User: Which surface of the target, a bacterial thioredoxin family protein, does this nanobody cover?

Target sequence: MFLYSRTGCCLCEGLEQRLRDLNLEQDIHPLTLVVVDIDSSDCSAPLRAQYDLEVPVLVLEDTELPRVSPRLSGDGLRHWLQRVCATVCAKEPGSD

Starting nanobody: EVQLQASGGGLVQAGGSLRLSCAASGRLSPHVTVAWFRQAPGKEREFVTAINLPFDKTSYTDSVKGRFTISRDNAKNTVYLEMNSLKPEDTAVYYCATTRRPSLEPLTSESDYYYWGQGTQVTVSS

Folding the sequences together gives this model.
Amino acid sequence: MFLYSRTGCCLCEGLEQRLRDLNLEQDIHPLTLVVVDIDSSDCSAPLRAQYDLEVPVLVLEDTELPRVSPRLSGDGLRHWLQRVCATVCAKEPGSD
Amino acid sequence: EVQLQASGGGLVQAGGSLRLSCAASGRLSPHVTVAWFRQAPGKEREFVTAINLPFDKTSYTDSVKGRFTISRDNAKNTVYLEMNSLKPEDTAVYYCATTRRPSLEPLTSESDYYYWGQGTQVTVSS
Repeated sequence: MFLYSRTGCCLCEGLEQRLRDLNLEQDIHPLTLVVVDIDSSDCSAPLRAQYDLEVPVLVLEDTELPRVSPRLSGDGLRHWLQRVCATVCAKEPGSD
Repeated sequence: EVQLQASGGGLVQAGGSLRLSCAASGRLSPHVTVAWFRQAPGKEREFVTAINLPFDKTSYTDSVKGRFTISRDNAKNTVYLEMNSLKPEDTAVYYCATTRRPSLEPLTSESDYYYWGQGTQVTVSS
């Protein structure tokens, strides 16, 4: 799961911390959180332009997830992630 | 869903050049890697080159380094393979493919690629 972020973005930093507090890698679903700073010199110009005004953005597989409420944390956030992961993984396997 | 169309193949003499195109029918996710693979008659399909769209990182198999260049046109949802100094051993069906998951690096294993185009034939005569 990728989190597109920006240094100094309070919403980005808050979401990152709330996600790290869930221990997603060990607890419920084998998700690895990868945080990408869109201002990093490594990021492509098209990617930066796409998310410049949109961060924070969560991407699971090829799916951009709905925006997370800043108030959603703890078990509420965990349950929301379980639901969106189930929905994304429930995509028809034969679509390829 | 993404459908890929590889085109631009043909017959060319050794030392010649071709440009292949991989056009996507849907919007390419800005998170994926796009790659070219090739399969010569009687051989296994092999990795040729890839471009990682988030970071513009590229990878080339050793036999094509300096001769082949992968590039993209984001506005046209198209990835190009420019092939120069072509050799008879470059004769193959060329396939384009994309990953489904975001990655930090251009991936080189066939099993990492989810969406596949139909191939385009490249024939290099000596």

Expert: It covers a largely hydrophobic patch of target strands (Phe2, Tyr4, Val34, Val36, Val59), a helical stretch around Pro46 and Leu47, and two loops, one spanning Asp42 to Ser44 and the other bearing Glu61 and Asp62. Residues are numbered sequentially along each chain, not by an antibody scheme. All structures and binding changes here are predicted, not measured.

User: Does mutating the binder's His31 to Asn give a stronger binder than the starting design?

Expert: No, predicted binding is equivalent. In CDR1, His31 rests against target Tyr4 and Val59. The smaller amide keeps Tyr4, gives up Val59 and hydrogen-bonds to Tyr4 and Tyr51. Meanwhile CDR3 loses hydrogen bonds to target Asp62, perhaps cancelling the gain. The starting design remains the parent, the best so far, on which new variants are built.

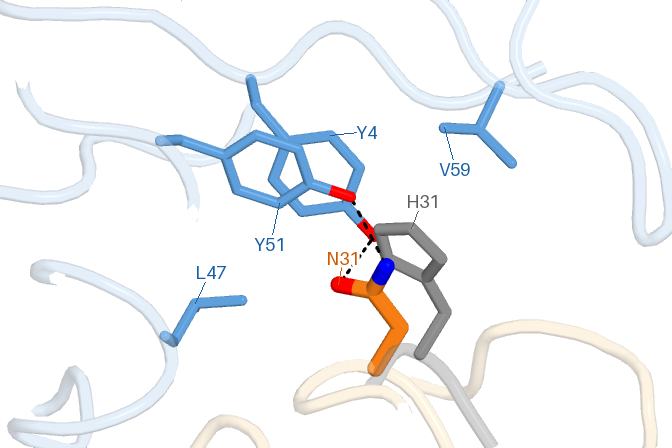
His31 to Asn, with the old side chain gray, the new one orange, and target Tyr4, Leu47, Tyr51 and Val59 blue. Throughout, dashed lines are the polar contacts of just the one model drawn; the description keeps to bonds found in a majority of the models.

User: Is it fair to say that Phe55 to Tyr with Ser103 to Gln outperforms the parent?

Expert: No, it is predicted to underperform. Phe55 in CDR2 lies against target Val36, Asp42 and Cys43, while Ser103 in CDR3 grazes Phe2. An added hydroxyl may fit poorly at 55, but the variant cannot be placed reliably, and either mutation could be responsible.

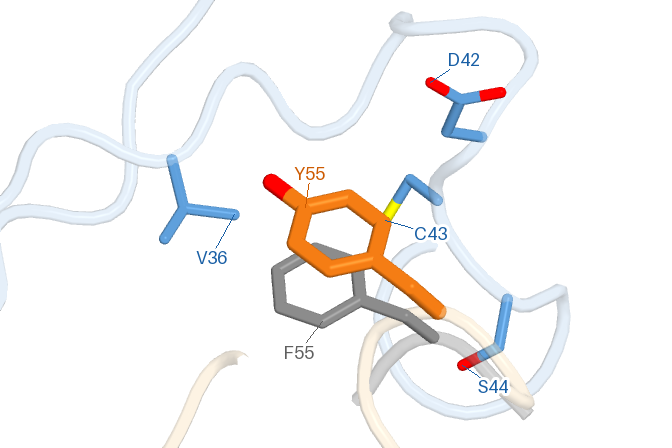
Phe55 to Tyr beside target Val36, Asp42, Cys43 and Ser44.

User: Could Leu53 to Gln weaken the interaction?

Expert: Yes, weakening is predicted. Leu53 in CDR2 hydrogen-bonds to target Ser44 through its backbone, which glutamine could also do, so that contact doesn't explain the loss. The variant's pose is uncertain; leucine may help shape the loop.

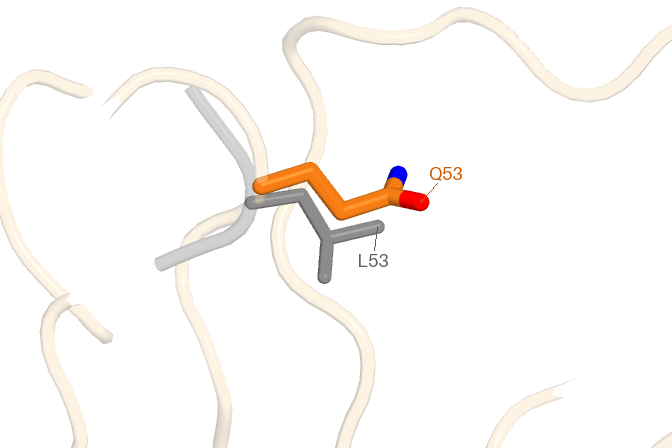
Leu53 to Gln, with no target residue near enough to draw.

User: Pick the word for Leu53 to Glu, Phe55 to Asn and Leu104 to Tyr together: stronger or weaker?

Expert: Weaker, by prediction. In the parent, Leu104 in CDR3 covers target Phe2 and Val34, and Phe55 covers Val36. More polar replacements plausibly suit that greasy surface less well, though no dependable structure shows this, and the change at 53 may contribute.

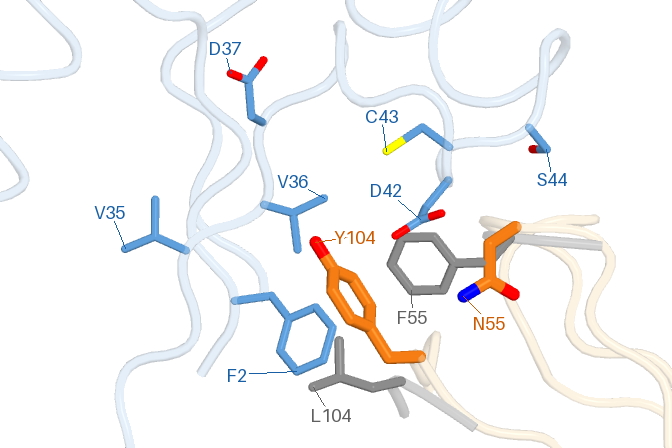
Leu104 to Tyr and Phe55 to Asn, overlaid on the parent's pose, near target Phe2, Val36, Asp42 and Cys43.

User: Would one expect Pro102 to Leu to bind less well than the parent?

Expert: No, better binding is expected, and this becomes the parent. Pro102 in CDR3 touches target Phe2 and Glu61. Leucine keeps Phe2, reaches Tyr4 and forms a backbone-to-backbone hydrogen bond with Glu61. Its longer side chain and its backbone NH, which proline lacks, probably both help. Elsewhere, binder Tyr114 meets target Pro93, while Pro30 eases away from target Leu47 and Gln50, and Phe55 from Asp42.

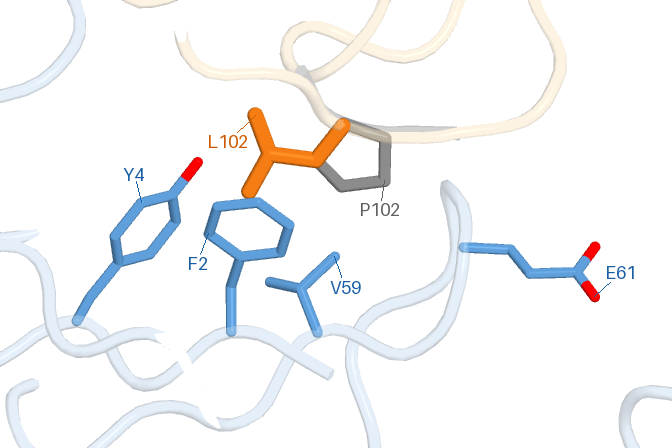
Pro102 to Leu among target Phe2, Tyr4, Val59 and Glu61.

User: Is Thr33 to Asp with Pro54 to Ala a favourable change?

Expert: Yes, it is predicted to be favourable, and both carry forward. Position 33 in CDR1 has no lasting target contact either way, and Ala54 keeps proline's backbone hydrogen bonds to target Ser44. Neighbouring Phe55 regains target Asp42, so CDR2 may settle better without proline, but neither mutation can be credited alone.

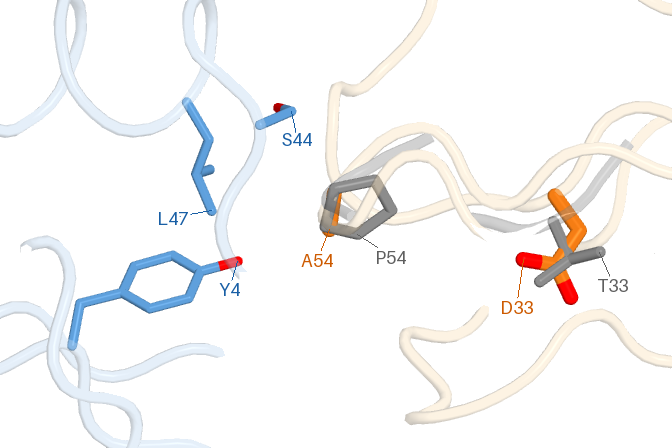
Pro54 to Ala and Thr33 to Asp, with target Tyr4, Ser44 and Leu47.

User: Is the variant with Ser29 to Gly, His31 to Tyr and Ala54 to Ser stronger than the parent?

Expert: No, it is predicted to be far weaker. In the parent, Ser29 hydrogen-bonds to the backbone of target Asp62, Ala54 holds Ser44, and His31 now hydrogen-bonds to Tyr4 and Tyr51. Tyrosine might crowd that niche, and glycine removes a hydroxyl, but the new contacts are unresolved.

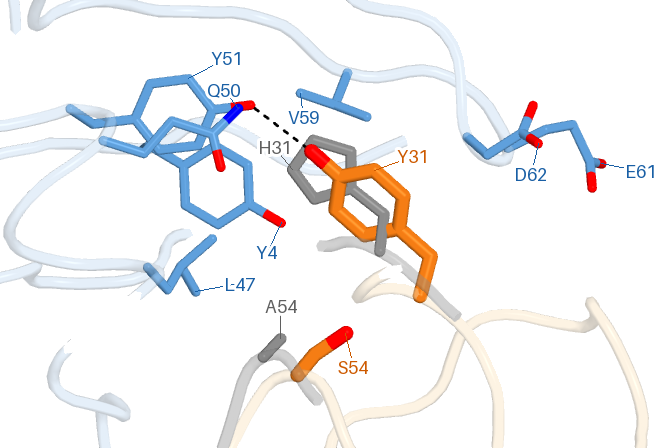
His31 to Tyr and Ala54 to Ser, with target Tyr4, Leu47, Tyr51, Val59 and Asp62.

User: Can we say that Phe55 to Leu with Asp56 to Asn outperforms the parent?

Expert: No, its computed binding falls far short. The parent's Phe55 spans target Val36, Asp42 and Cys43, and Asp56 leans on Ser44. No convincing pose emerges. Leucine may be a poor substitute for the flat ring, although losing the charge at 56 could also matter.

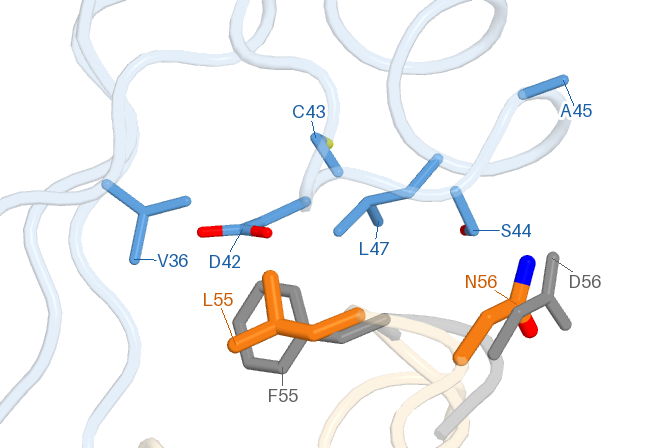
Phe55 to Leu and Asp56 to Asn near target Val36, Asp42, Cys43 and Ser44.

User: Could Ser29 to Asn, Pro30 to Leu and His31 to Asn together weaken the interaction?

Expert: That is unlikely; they are predicted to strengthen it, and all join the parent. Pro30 only brushes the target helix, whereas Leu30 lies against Pro46, Leu47 and Gln50, and framework Arg72 gains contact with Pro46. Asn29 preserves the hydrogen bond to target Asp62, and Asn31 those to Tyr4 and Tyr51. Since Asn31 alone is neutral in the starting design, better helix coverage is a plausible cause, though not an isolated one.

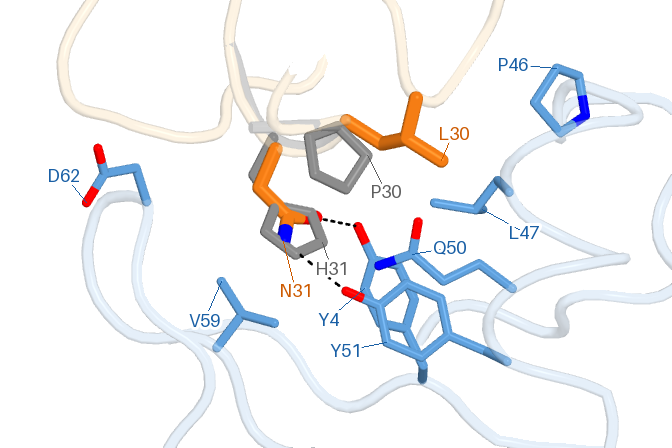
His31 to Asn and Pro30 to Leu, with target Tyr4, Pro46, Leu47, Gln50 and Tyr51.

User: Stronger or weaker: Leu30 to Pro, Ala54 to Thr and Leu104 to Thr?

Expert: Much weaker in the prediction, with no reliable pose. Proline removes the leucine covering the helix, branched threonine may crowd the spot where Ala54 now meets target Leu47, and Thr104 offers target Phe2 less hydrophobic surface. Any of these could contribute.

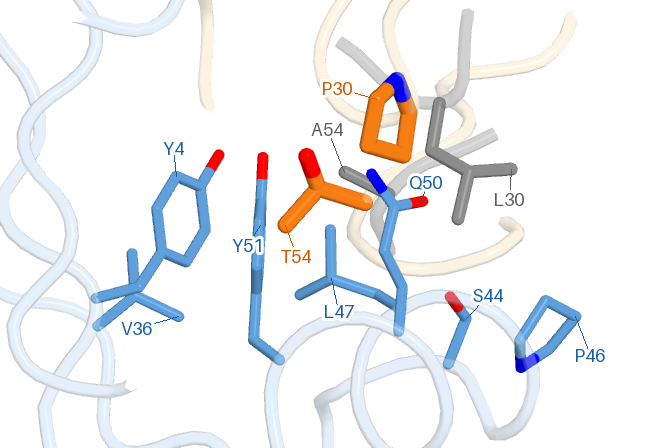
Ala54 to Thr and Leu30 to Pro, with target Ser44, Pro46, Leu47 and Gln50.

User: Would one anticipate poorer binding from Phe55 to Trp, Ser103 to Phe and Tyr114 to Thr?

Expert: Yes, far poorer binding is predicted. Tryptophan may be too large for Phe55's place against target Val36, Asp42 and Cys43. However, position 103 also gains bulk beside target Phe2, and 114 loses the ring that touches Pro93. Without a trustworthy structure, the cause stays open.

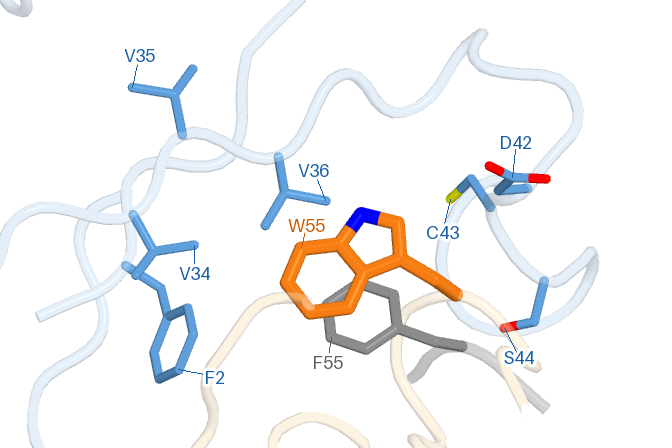
Phe55 to Trp near target Phe2, Val36, Asp42 and Cys43.

User: Is Leu104 to Trp favourable for binding?

Expert: It is predicted to be neutral, so leucine stays. Leu104 touches target Phe2, while tryptophan also reaches Val34, Val36 and Asp42. There appears to be room for a large ring, but the wider contact brings no clear benefit.

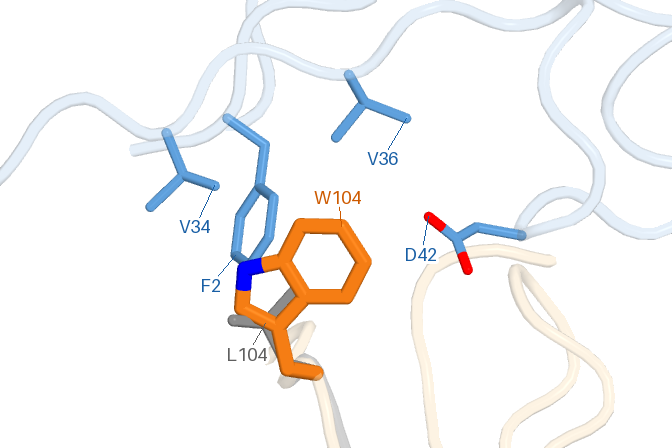
Leu104 to Trp with target Phe2, Val34, Val36 and Asp42.

User: Does Phe55 to Ile with Tyr114 to Arg make a stronger binder?

Expert: No, a far weaker one is predicted, and its placement is uncertain. Isoleucine branches near the backbone and may not reproduce the ring's fit against target Val36, Asp42 and Cys43. Arginine also brings a positive charge where Tyr114 meets target Pro93, so the blame cannot be assigned.

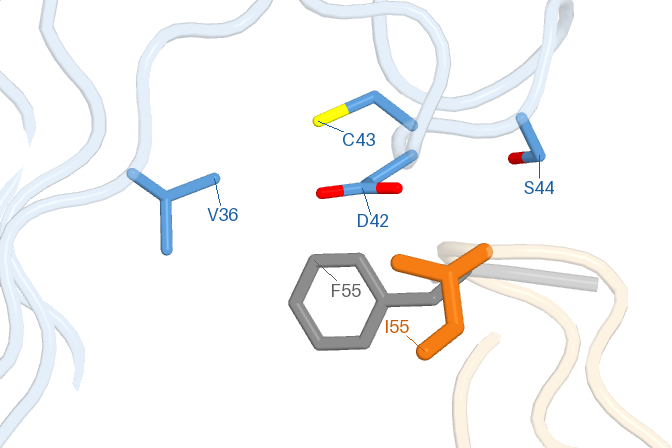
Phe55 to Ile, overlaid on the parent's pose, with target Val36, Asp42, Cys43 and Ser44.

User: Is it accurate that Asn31 to Arg, Asp56 to Leu, Arg100 to Asp and Arg101 to Val together outperform the parent?

Expert: No, they are predicted to underperform by a wide margin. In the parent, Asn31 hydrogen-bonds to target Tyr4 and Tyr51, Asp56 touches Ser44, and Arg100 and Arg101 meet Asp62 and Glu61. The variant has no settled pose, but arginine may overfill the site at 31, and a more negative CDR3 may repel the acidic loop.

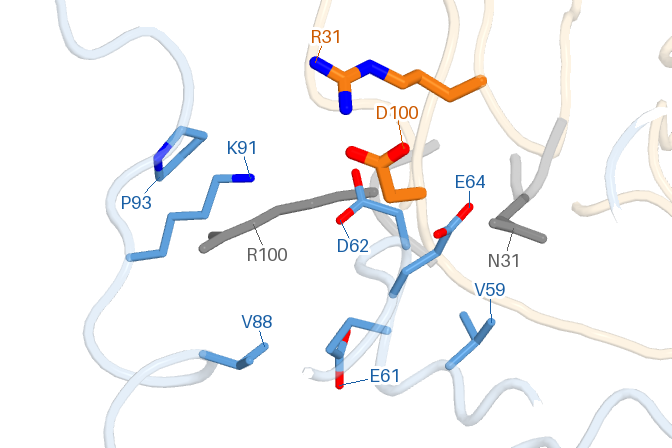
Asn31 to Arg and Arg100 to Asp, overlaid on the parent's pose, with target Val59, Glu61, Asp62 and Lys91.

User: Could Arg100 to Gly weaken the interaction?

Expert: Probably not; modelled binding stays similar, and the parent is kept. Arg100 shares a backbone hydrogen bond with target Asp62, whereas glycine only skims Glu61 and Asp62. The arginine side chain seems dispensable here.

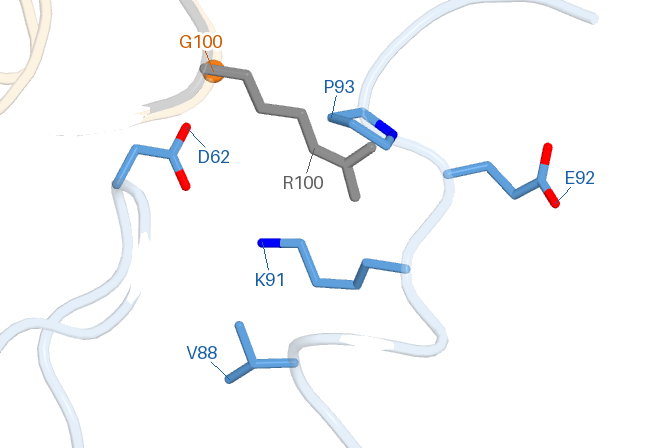
Arg100 to Gly near target Asp62, Lys91 and Pro93.

User: Which word fits Asn52 to Leu, Arg100 to Gly, Ser109 to Gly and Tyr114 to Leu: stronger or weaker?

Expert: Stronger, as predicted, making this the new parent. Gly100 here keeps the backbone bond to target Asp62. Positions 52 in CDR2 and 109 in CDR3 have no persistent target contact before or after, Leu114 gives up target Pro93, and Leu30 loses Leu47. These contacts don't explain the gain, which might come from loop shape.

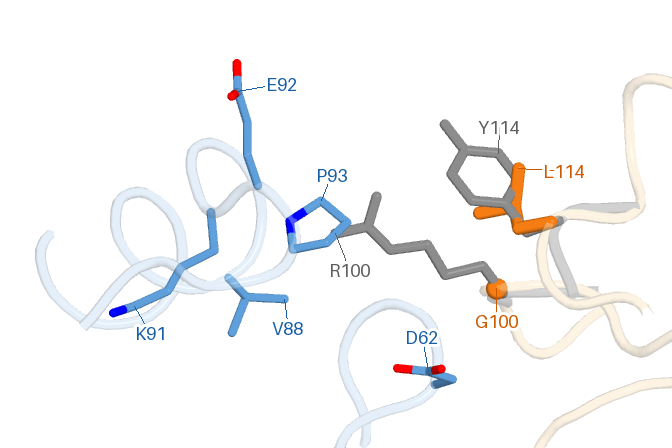
Arg100 to Gly and Tyr114 to Leu, with target Asp62, Lys91 and Pro93.

User: Which design is best overall?

Expert: That variant, which has a confidently modelled interface and is predicted to bind far better than the starting nanobody. It carries Asn29, Leu30, Asn31, Asp33, Leu52, Ala54, Gly100, Leu102, Gly109 and Leu114.

Its sequence: EVQLQASGGGLVQAGGSLRLSCAASGRLNLNVDVAWFRQAPGKEREFVTAILLAFDKTSYTDSVKGRFTISRDNAKNTVYLEMNSLKPEDTAVYYCATTGRLSLEPLTGESDYLYWGQGTQVTVSS

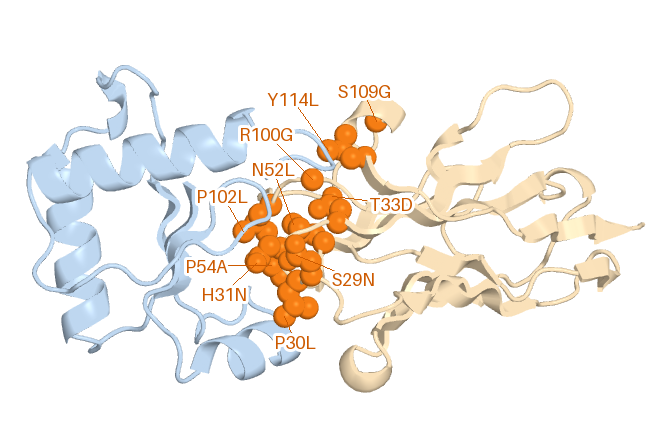
The final complex, with the target pale blue, the binder pale orange and side chains that differ from the start as orange spheres.

User: What does this target want from a binder?

Expert: The predictions favour hydrophobic cover of its strands and helix: binder Phe55 against Val36 and the Asp42–Cys43 loop, Leu102 and Leu104 against Phe2, and Leu30 against Pro46 and Gln50. Position 31 suits a compact hydrogen-bonding residue, Asn or His, facing target Tyr4 and Tyr51.

The target's loops are held largely by the binder's backbone, with 53 and 54 bonding to Ser44, 100 to Asp62 and 102 to Glu61. Binder Asn29 and Arg72 add side-chain bonds to Asp62 and Ser44, respectively. Leucine is favoured over proline at 102, while neither arginine at 100 nor extra bulk at 104 shows a clear advantage.

The predictions argue against glutamine at 53. With less certainty, because these mutations come only in combinations, they also argue against replacing Phe55, putting Tyr or Arg at 31, putting Ser or Thr at 54, and making CDR3 more negative beside the target's acidic loop.